Engineer: The target is a bacterial AraC-type arabinose-binding/dimerisation domain-containing protein, possibly just one domain of it: MVTTYIDTTQCPRRELPGRQGEVAEIVDKNLCGAENVVGMLRWLGEGERFETESLGDRHQLIYFMEGDGVLTLENKKYPVSKGSGIYLGPSETAGIAQAGIAPVMLFHLIVRKEGKNAL

The starting minibinder is: NEEELEELEKVEEIVEEKVKELDGVDPDEVNVYVMKIGDTWVILIKYNDDDDDDGKRNNYLLVIIPDDDDDDDVEIPVYFIKDDGEIVPIQ

A model of the two together, with the target as the first chain:
Amino acid sequence: MVTTYIDTTQCPRRELPGRQGEVAEIVDKNLCGAENVVGMLRWLGEGERFETESLGDRHQLIYFMEGDGVLTLENKKYPVSKGSGIYLGPSETAGIAQAGIAPVMLFHLIVRKEGKNAL
Amino acid sequence: NEEELEELEKVEEIVEEKVKELDGVDPDEVNVYVMKIGDTWVILIKYNDDDDDDGKRNNYLLVIIPDDDDDDDVEIPVYFIKDDGEIVPIQ
Repeated sequence: MVTTYIDTTQCPRRELPGRQGEVAEIVDKNLCGAENVVGMLRWLGEGERFETESLGDRHQLIYFMEGDGVLTLENKKYPVSKGSGIYLGPSETAGIAQAGIAPVMLFHLIVRKEGKNAL
Repeated sequence: NEEELEELEKVEEIVEEKVKELDGVDPDEVNVYVMKIGDTWVILIKYNDDDDDDGKRNNYLLVIIPDDDDDDDVEIPVYFIKDDGEIVPIQ
């Protein structure tokens, strides 16, 4: 087997408009040849939040790595922190906001059916 | 640092174990991507299920190894990522 170590601190980070925090792609076609899988780190500081996009063939996993946040599903709020994992099926969406003192860092995986053109 | 090297050795043992559990997989065609995110190791195991020659499809295991498991029997979340896009927890 071939092992590649990815230094996520070297992955380009960009700030998203509208207080949506920062994002870096750490799993994509260029890094692992994955055409149907995208993995991102997201950082949310004080007052920052984002909502997932609703695309009908998208499966998503969100795993909280650091910090404290609030997850909104169908207008209900759930506290989340390190070790929390959320699976979203096709057409499901979630809102995630930083809460408390510690900034949120999370891993966001998006998976589509292999052979689809839409990544 | 020496602590991360010891953690990495444990991570590599877990990865080798998970790869051995894959049925019908050529180890030389397995690609492993290892990341440390904060205090957590995240591993993506990319493999091709070689059941037939024309149906090469990439499958993945996502393995998440929390920072507290040096001496503990803490469960390690494992997710199977299917070629139809479905994400299935298997641990």

Analyst: All structures and changes in binding here are predictions, not measurements.

Engineer: The first round is V34I/D83P. Binder Val34 pairs its backbone with target Thr4 and Ile6 and rests on Tyr5. Binder Asp83 makes a backbone hydrogen bond with target Glu114, close to its like charge. What happens?

Analyst: The pair is predicted to stabilize the complex and becomes the parent. Ile34 keeps those contacts and also reaches target Thr3. Pro83 keeps the hydrogen bond without the charge. Extra packing and less repulsion could both contribute.

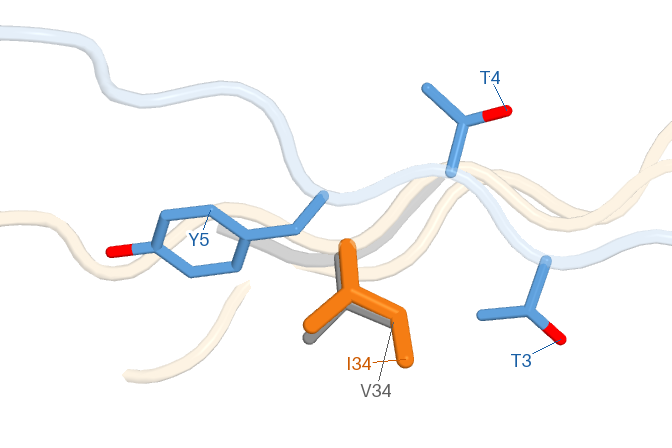
V34I beside target Thr3, Thr4 and Tyr5, with the old side chain gray, the new one orange and target residues blue. Dashes in these pictures mark polar contacts in a single prediction; the description keeps to bonds found in a majority of the models.

Engineer: What about L44M/K46Y/G85L? Binder Leu44 grazes target Val27, Lys46 hydrogen-bonds to the backbone of target Gly33, and Gly85 skims target His59 and Val111 through Lys113.

Analyst: It scores far below the parent. All three gain packing, Leu85 against the stretch that glycine skimmed. But the Lys46 bond goes, as do the binder's Asn58 contacts with target Glu114 and Tyr79 contact with target Leu61. The added bulk may displace its neighbors.

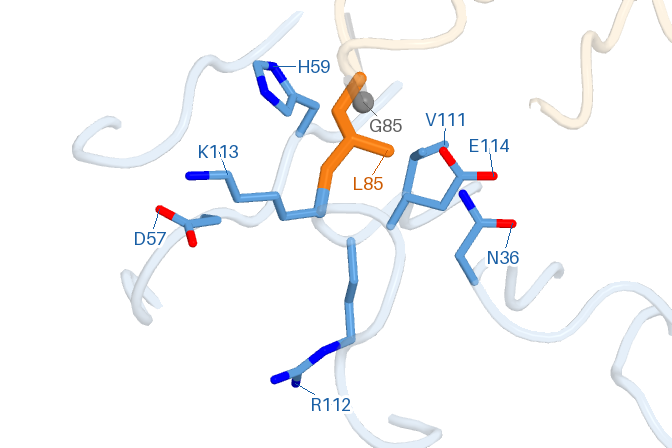
G85L near target His59, Val111, Arg112 and Lys113.

Engineer: Next is I37F/Y60R/P83Y. Binder Ile37 sits on target Leu41, Met65 and Met105, Tyr60 lies against target Ala34 and Val37, and Pro83 holds target Glu114.

Analyst: The predicted effect is strongly negative. No reliable bound arrangement emerges, so there are no new contacts to interpret and no single swap to blame.

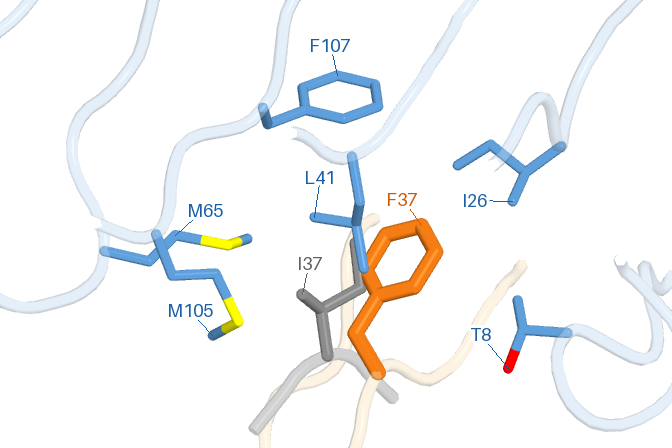
I37F among target Leu41, Met65, Met105 and Phe107.

Engineer: And V42Y/Y60W? Binder Val42 touches target Phe107, and Tyr60 covers target Ala34 and Val37.

Analyst: This is expected to be a weaker binder. Tyr42 adds target Met65 and Trp60 adds target Cys32, while binder Thr40 loses Met65. The bigger rings may compete for space already in use.

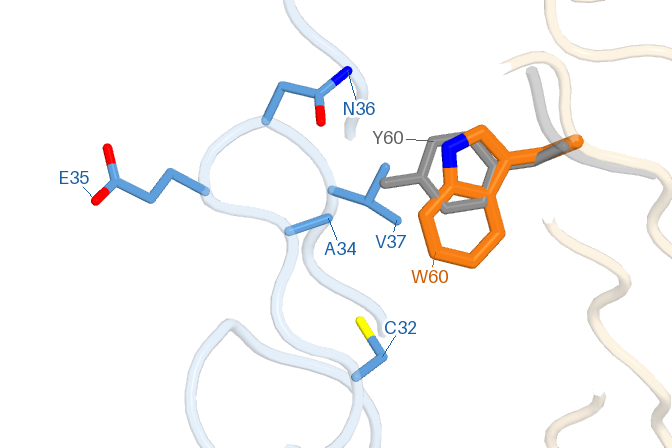
Y60W beside target Cys32, Ala34 and Val37.

Engineer: How about Y79V/E86N? Binder Tyr79 leans on target Leu61, and Glu86 on target His59.

Analyst: Those swaps are expected to hurt. Asn86 hydrogen-bonds to His59, but Val79 has no lasting contact with the target. Valine is probably too short to cover Leu61 as the ring does.

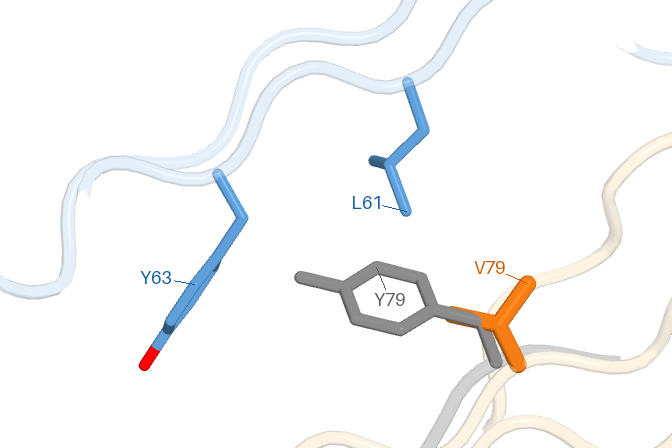
Y79V with target Leu61 and Tyr63.

Engineer: Take V32D/G85W. Binder Val32 pairs with the backbone of target Val2 and Thr4 and touches Met1 and Thr3. Gly85 lies lightly by target His59.

Analyst: They are predicted to destabilize the complex. Asp32 keeps its contacts and adds a hydrogen bond to Thr3. Trp85 only brushes His59, and binder Ile87 loses target Gln60. A charge beside Met1 could be costly, as could bulk in place of glycine.

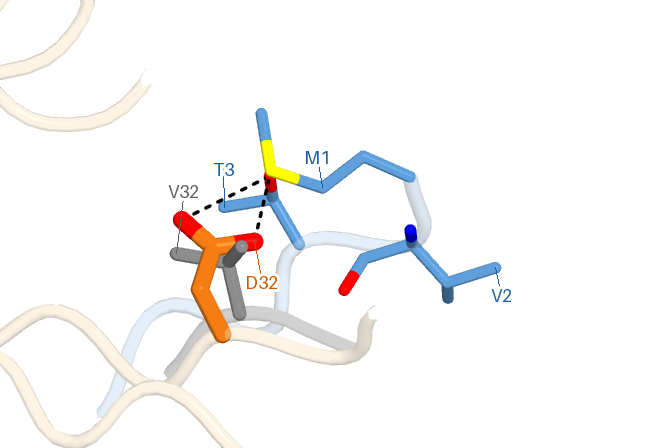
V32D beside target Met1, Val2 and Thr3.

Engineer: What does P77E/Y79F do? Binder Pro77 hardly reaches target Tyr63, and Tyr79 rests on target Leu61.

Analyst: It scores about level with the parent, which stays. Glu77 meets Tyr63 and hydrogen-bonds to it, while Phe79 still covers Leu61. That suggests the ring at 79 matters more than its hydroxyl, though Glu77 could mask a loss.

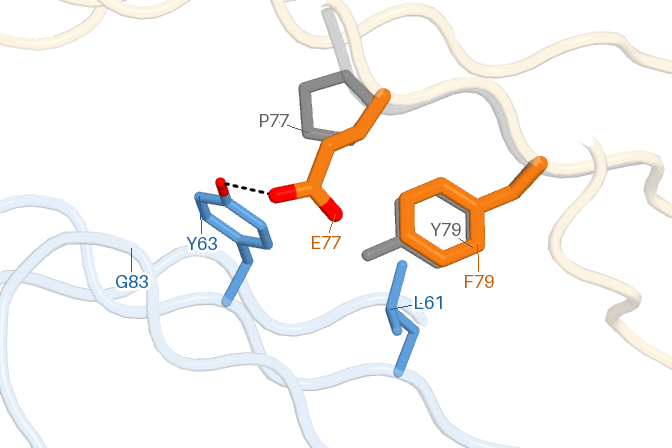
Y79F and P77E near target Leu61 and Tyr63.

Engineer: Now N31R/V32N. Binder Asn31 grazes target Val2, and Val32 pairs with the target strand beside Met1 and Thr3.

Analyst: The predicted effect is about neutral, so neither is kept. Arg31 lies against Val2. Asn32 retains the backbone pairing and hydrogen-bonds to Thr3. Since the pairing survives with valine, aspartate and asparagine, this position seems to work largely through its backbone.

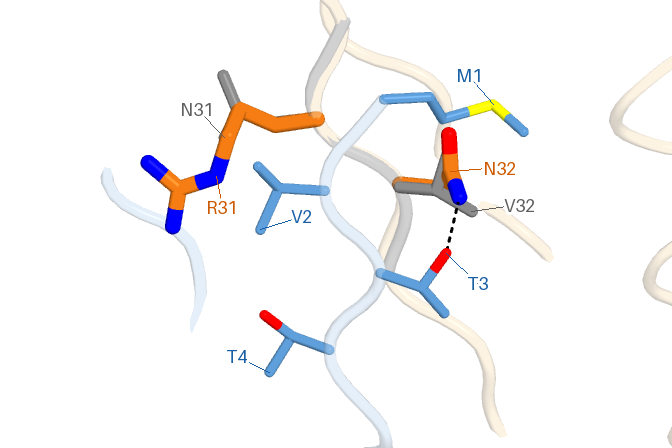
V32N and N31R along target Met1 through Thr4.

Engineer: And D84P/I87L? Binder Asp84 skims target His59 and Lys113. Ile87 nestles among target His59, Gln60, Tyr87 and Val111.

Analyst: That design scores below the parent. Leu87 touches only target Leu61 and Tyr87, Pro84 just brushes His59, and binder Pro83 loses its bond to target Glu114. Isoleucine's branching may fit better, or the second proline may distort the loop.

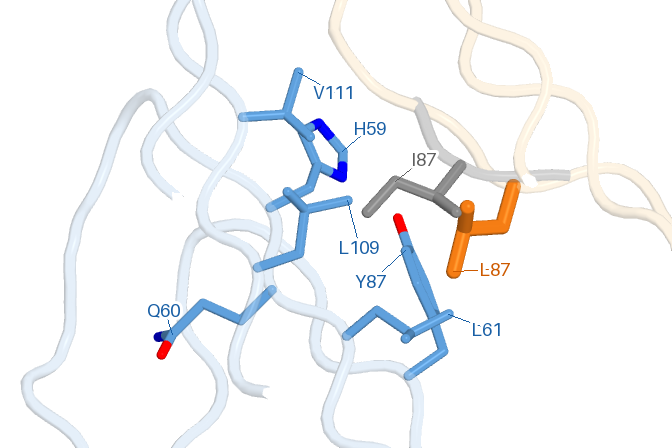
I87L among target His59, Gln60, Leu61, Tyr87 and Val111.

Engineer: Consider I64V/G85L. Binder Ile64 contacts target Tyr63, and Gly85 sits just off target His59 and Val111 through Lys113.

Analyst: The pair is expected to hurt badly. Val64 still reaches Tyr63, but Leu85 makes little contact, and binder Ile87 loses target His59 and Gln60. Every design replacing Gly85 has fared worse, so its small size or backbone freedom may matter, although other swaps always came along.

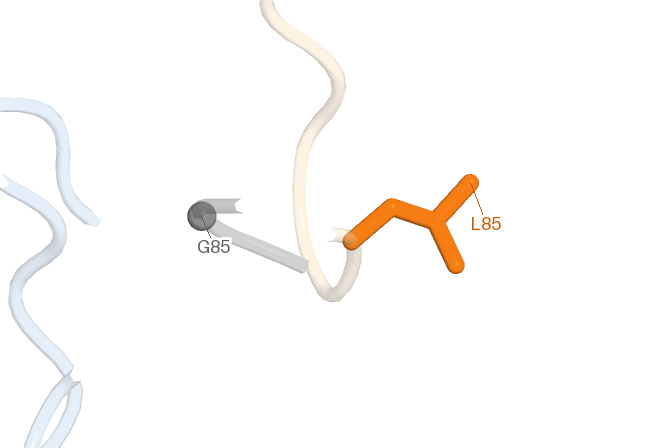
G85L with the old binder laid onto the new pose, and no target residue close enough to draw.

Engineer: What about P66D/D67P? In that binder loop, Pro66 has no persistent target contact, and Asp67 only grazes target Lys82.

Analyst: This is expected to be a stronger binder, and it becomes the parent. Asp66 forms a salt bridge with Lys82, while Pro67 stays clear of the target. Moving the acid back one position probably aims it better at the lysine.

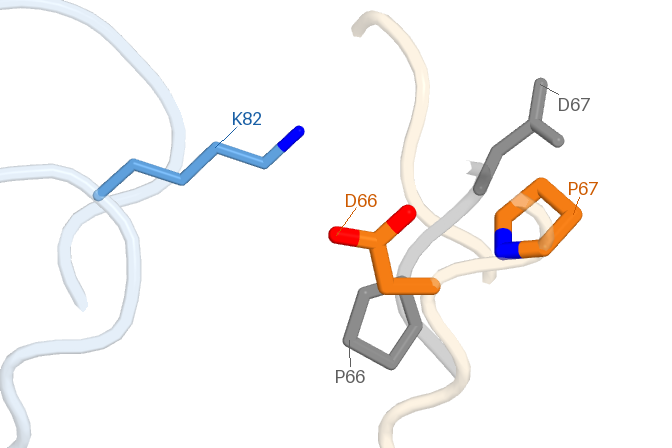
P66D and D67P near target Lys82.

Engineer: Then I64E/P83S. Binder Ile64 rests on target Tyr63, and Pro83 has its backbone bond to target Glu114.

Analyst: It falls far below the parent in the predictions. Glu64 hydrogen-bonds to Tyr63, but Ser83 lets go of the target. The binder shifts, and its Val42 loses target Phe107. A charge may poorly replace nonpolar packing, and serine may leave the loop too loose.

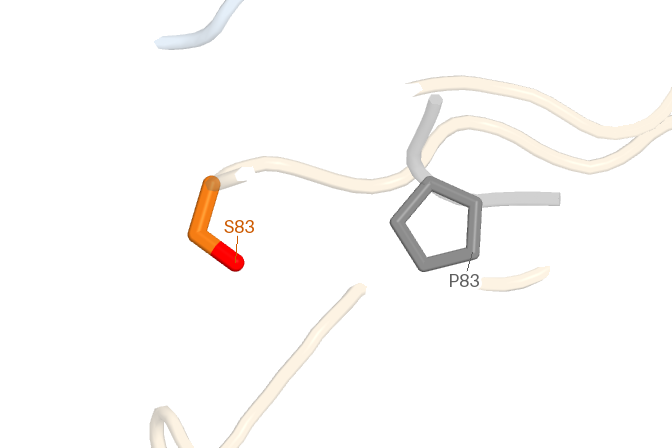
P83S with the old binder laid onto the new pose, and no target residue near enough to show.

Engineer: How does E12S/L44F fare? Glu12, on the binder's helix, hydrogen-bonds to target Tyr5, and Leu44 lightly touches target Val27.

Analyst: The predicted effect is negative. Ser12 no longer holds Tyr5. Phe44 spreads over target Val27, Ala34 and Val37, yet binder Val42 loses target Phe107 and binder Tyr33 loses target Leu31. Serine is likely too short, and the ring may nudge the sheet out of place.

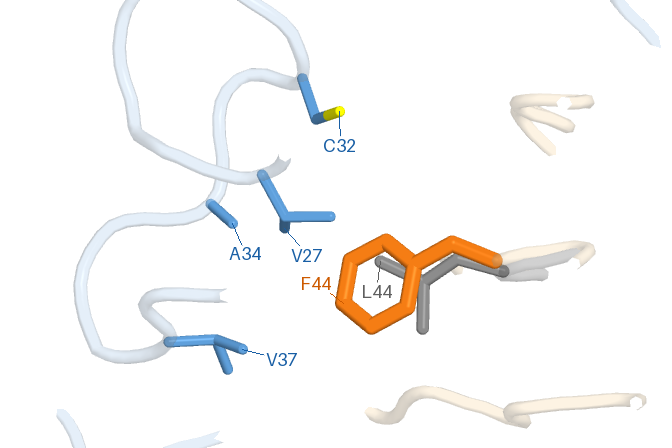
L44F near target Val27, Cys32, Ala34 and Val37.

Engineer: And E12S/I37L/I81K? Binder Glu12 bonds to target Tyr5, Ile37 sits among target Leu41, Met65, Met105 and Phe107, and Ile81 covers target Leu109 and Val111.

Analyst: Together they are predicted to destabilize the complex severely. The binder moves, Ser12 loses Tyr5, and Leu37 trades Met105 for target Thr8 and Ile26. Lys81 leaves its patch and only brushes target Tyr87. A charge on that greasy surface is a plausible cause, though it isn't isolated.

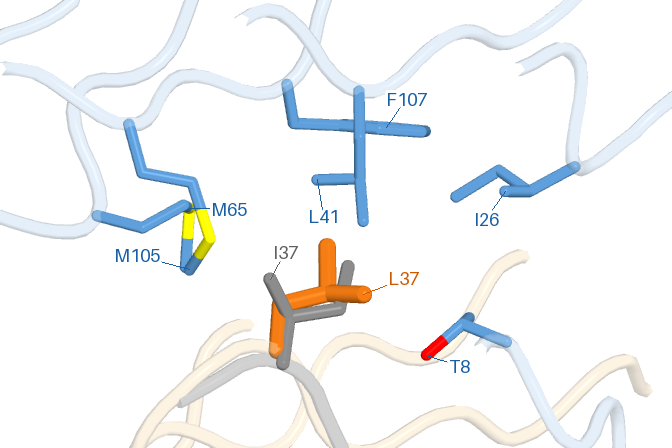
I37L among target Thr8, Ile26, Leu41, Met65, Met105 and Phe107.

Engineer: Next, V30W/Y79M. Binder Val30 pairs with target Val2. In this parent, Tyr79 contacts target Leu61, Tyr63 and Tyr87 and hydrogen-bonds to Tyr87.

Analyst: Expect a much weaker binder. Met79 keeps only Leu61. Trp30 holds the pairing and reaches target Met1, but binder Val19 loses that residue. The result fits a preference for a ring at 79, though tryptophan may also crowd Met1.

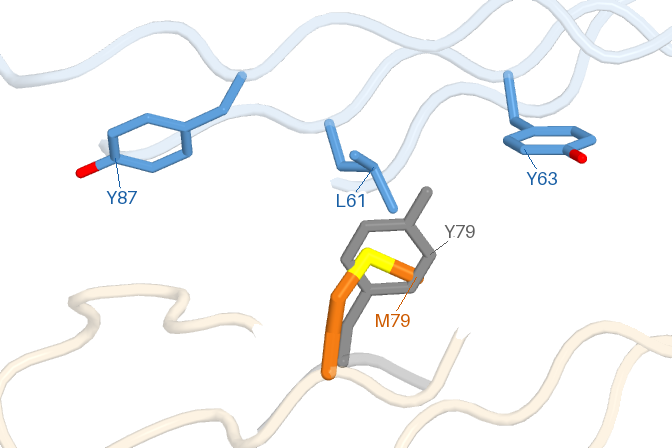
Y79M with target Leu61, Tyr63 and Tyr87.

Engineer: What of E3K/E12K/R57V? Binder Glu3 has no stable target contact, Glu12 bonds to target Tyr5, and Arg57 skims target Glu114.

Analyst: The trio scores above the parent and replaces it. Lys12 lies against Tyr5, probably using a long carbon chain that serine lacks. Lys3 stays off the target, and Val57 only skims Glu114. Reducing this acidic binder's net charge might help too, but the contacts don't settle the cause.

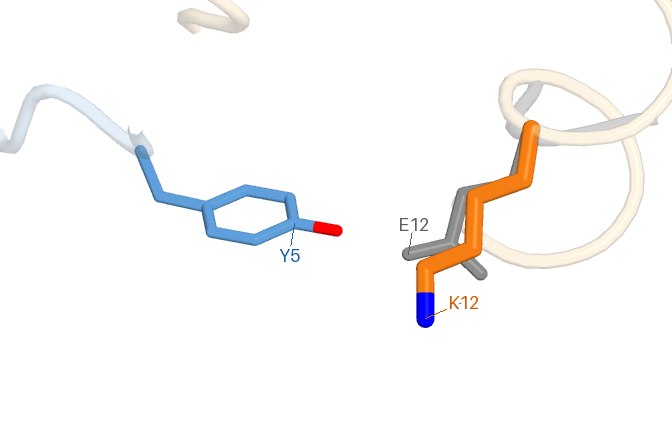
E12K beside target Tyr5.

Engineer: And D39G/V74D? Binder Asp39 grazes target Lys82, while Val74 makes no regular contact.

Analyst: Predicted binding is essentially unchanged, and the parent stays. Gly39 brushes target Glu66, and Asp74 remains away from the target. Both loop positions seem peripheral.

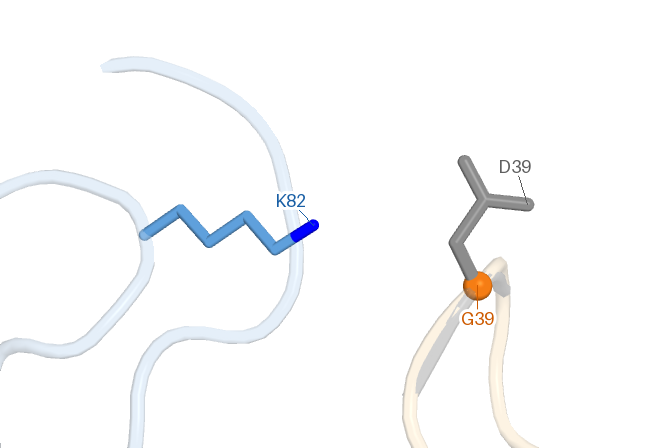
D39G near target Lys82.

Engineer: How about E6K/T40S? Binder Glu6 has no firm target contact, and Thr40 touches target Met65.

Analyst: They are expected neither to help nor to hurt, so they aren't kept. Lys6 stays off the target, and Ser40 only grazes target Met65 and Lys82. Threonine's methyl group apparently adds little, and another acid-to-lysine swap brings no evident gain.

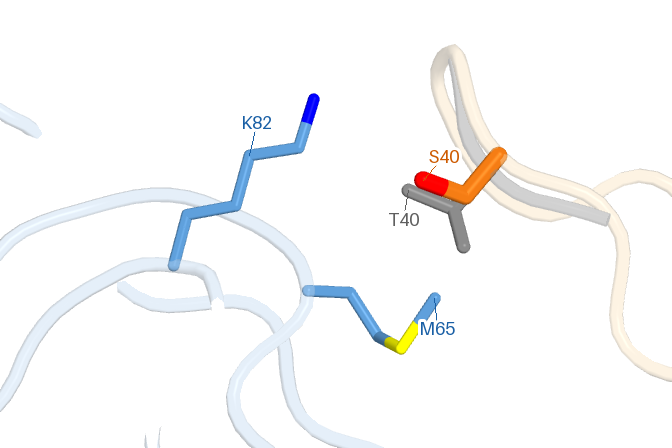
T40S beside target Met65 and Lys82.

Engineer: And T40S/N59Y? Binder Thr40 again starts on target Met65, and Asn59 doesn't engage the target.

Analyst: That scores about the same as the parent, which stands. Ser40 again skims target Met65 and Lys82, and Tyr59 finds no partner. Two neutral results suggest that position 40 tolerates serine.

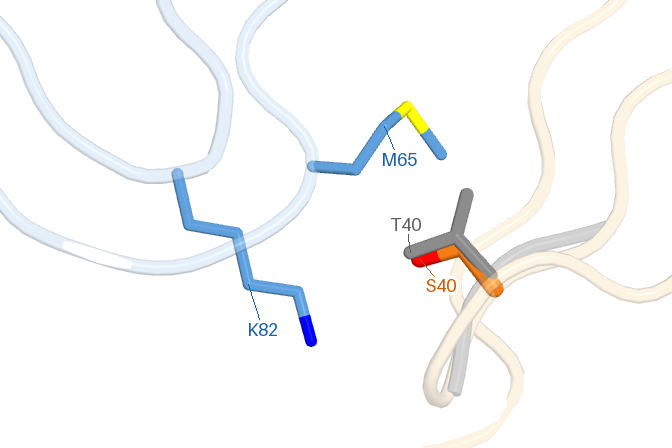
T40S with target Met65 and Lys82 nearby.

Engineer: Which design comes out best overall?

Analyst: The one carrying E3K/E12K/V34I/R57V/P66D/D67P/D83P. It scores far above the start, with a confidently predicted interface: NEKELEELEKVKEIVEEKVKELDGVDPDEVNVYIMKIGDTWVILIKYNDDDDDDGKVNNYLLVIIDPDDDDDDVEIPVYFIKPDGEIVPIQ

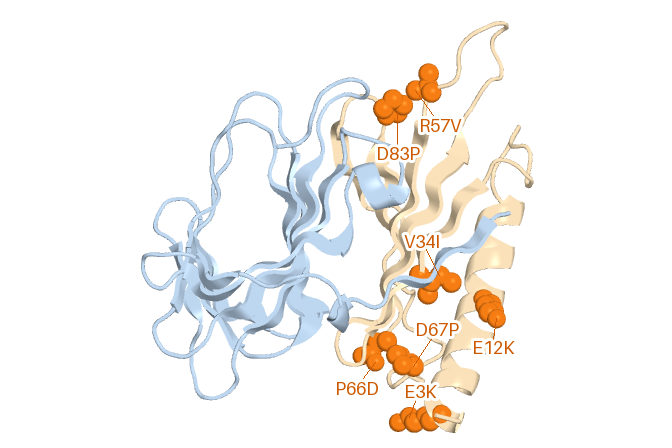
The final complex, with the target pale blue, the binder pale orange and side chains that differ from the start as orange spheres.

Engineer: So what does this target want from a binder?

Analyst: The predictions favor a strand whose positions 30, 32 and 34 pair with the backbone of target Val2, Thr4 and Ile6. Isoleucine suits 34, and a long side chain at 12 can reach target Tyr5.

The favored binder lays nonpolar side chains across the target's sheet: Ile37 on Leu41, Met65 and Met105, Val42 and Leu62 on Phe107, Ile64 on Tyr63, Ile81 on Leu109 and Val111, and Ile87 by His59, Gln60, Tyr87 and Val111. An aromatic ring at 79 covers target Leu61. At the edges, the predictions favor an acid at 66 facing target Lys82, proline at 83 beside target Glu114, and glycine at 85.

They disfavor designs with charges at 64 or 81, no ring at 79, or added bulk at 30, 42, 44, 60 or 85. These swaps all came in combinations, so each preference is an inference. Still, new contacts repeatedly come at the expense of existing ones, and the predictions favor preserving the fit across the whole sheet.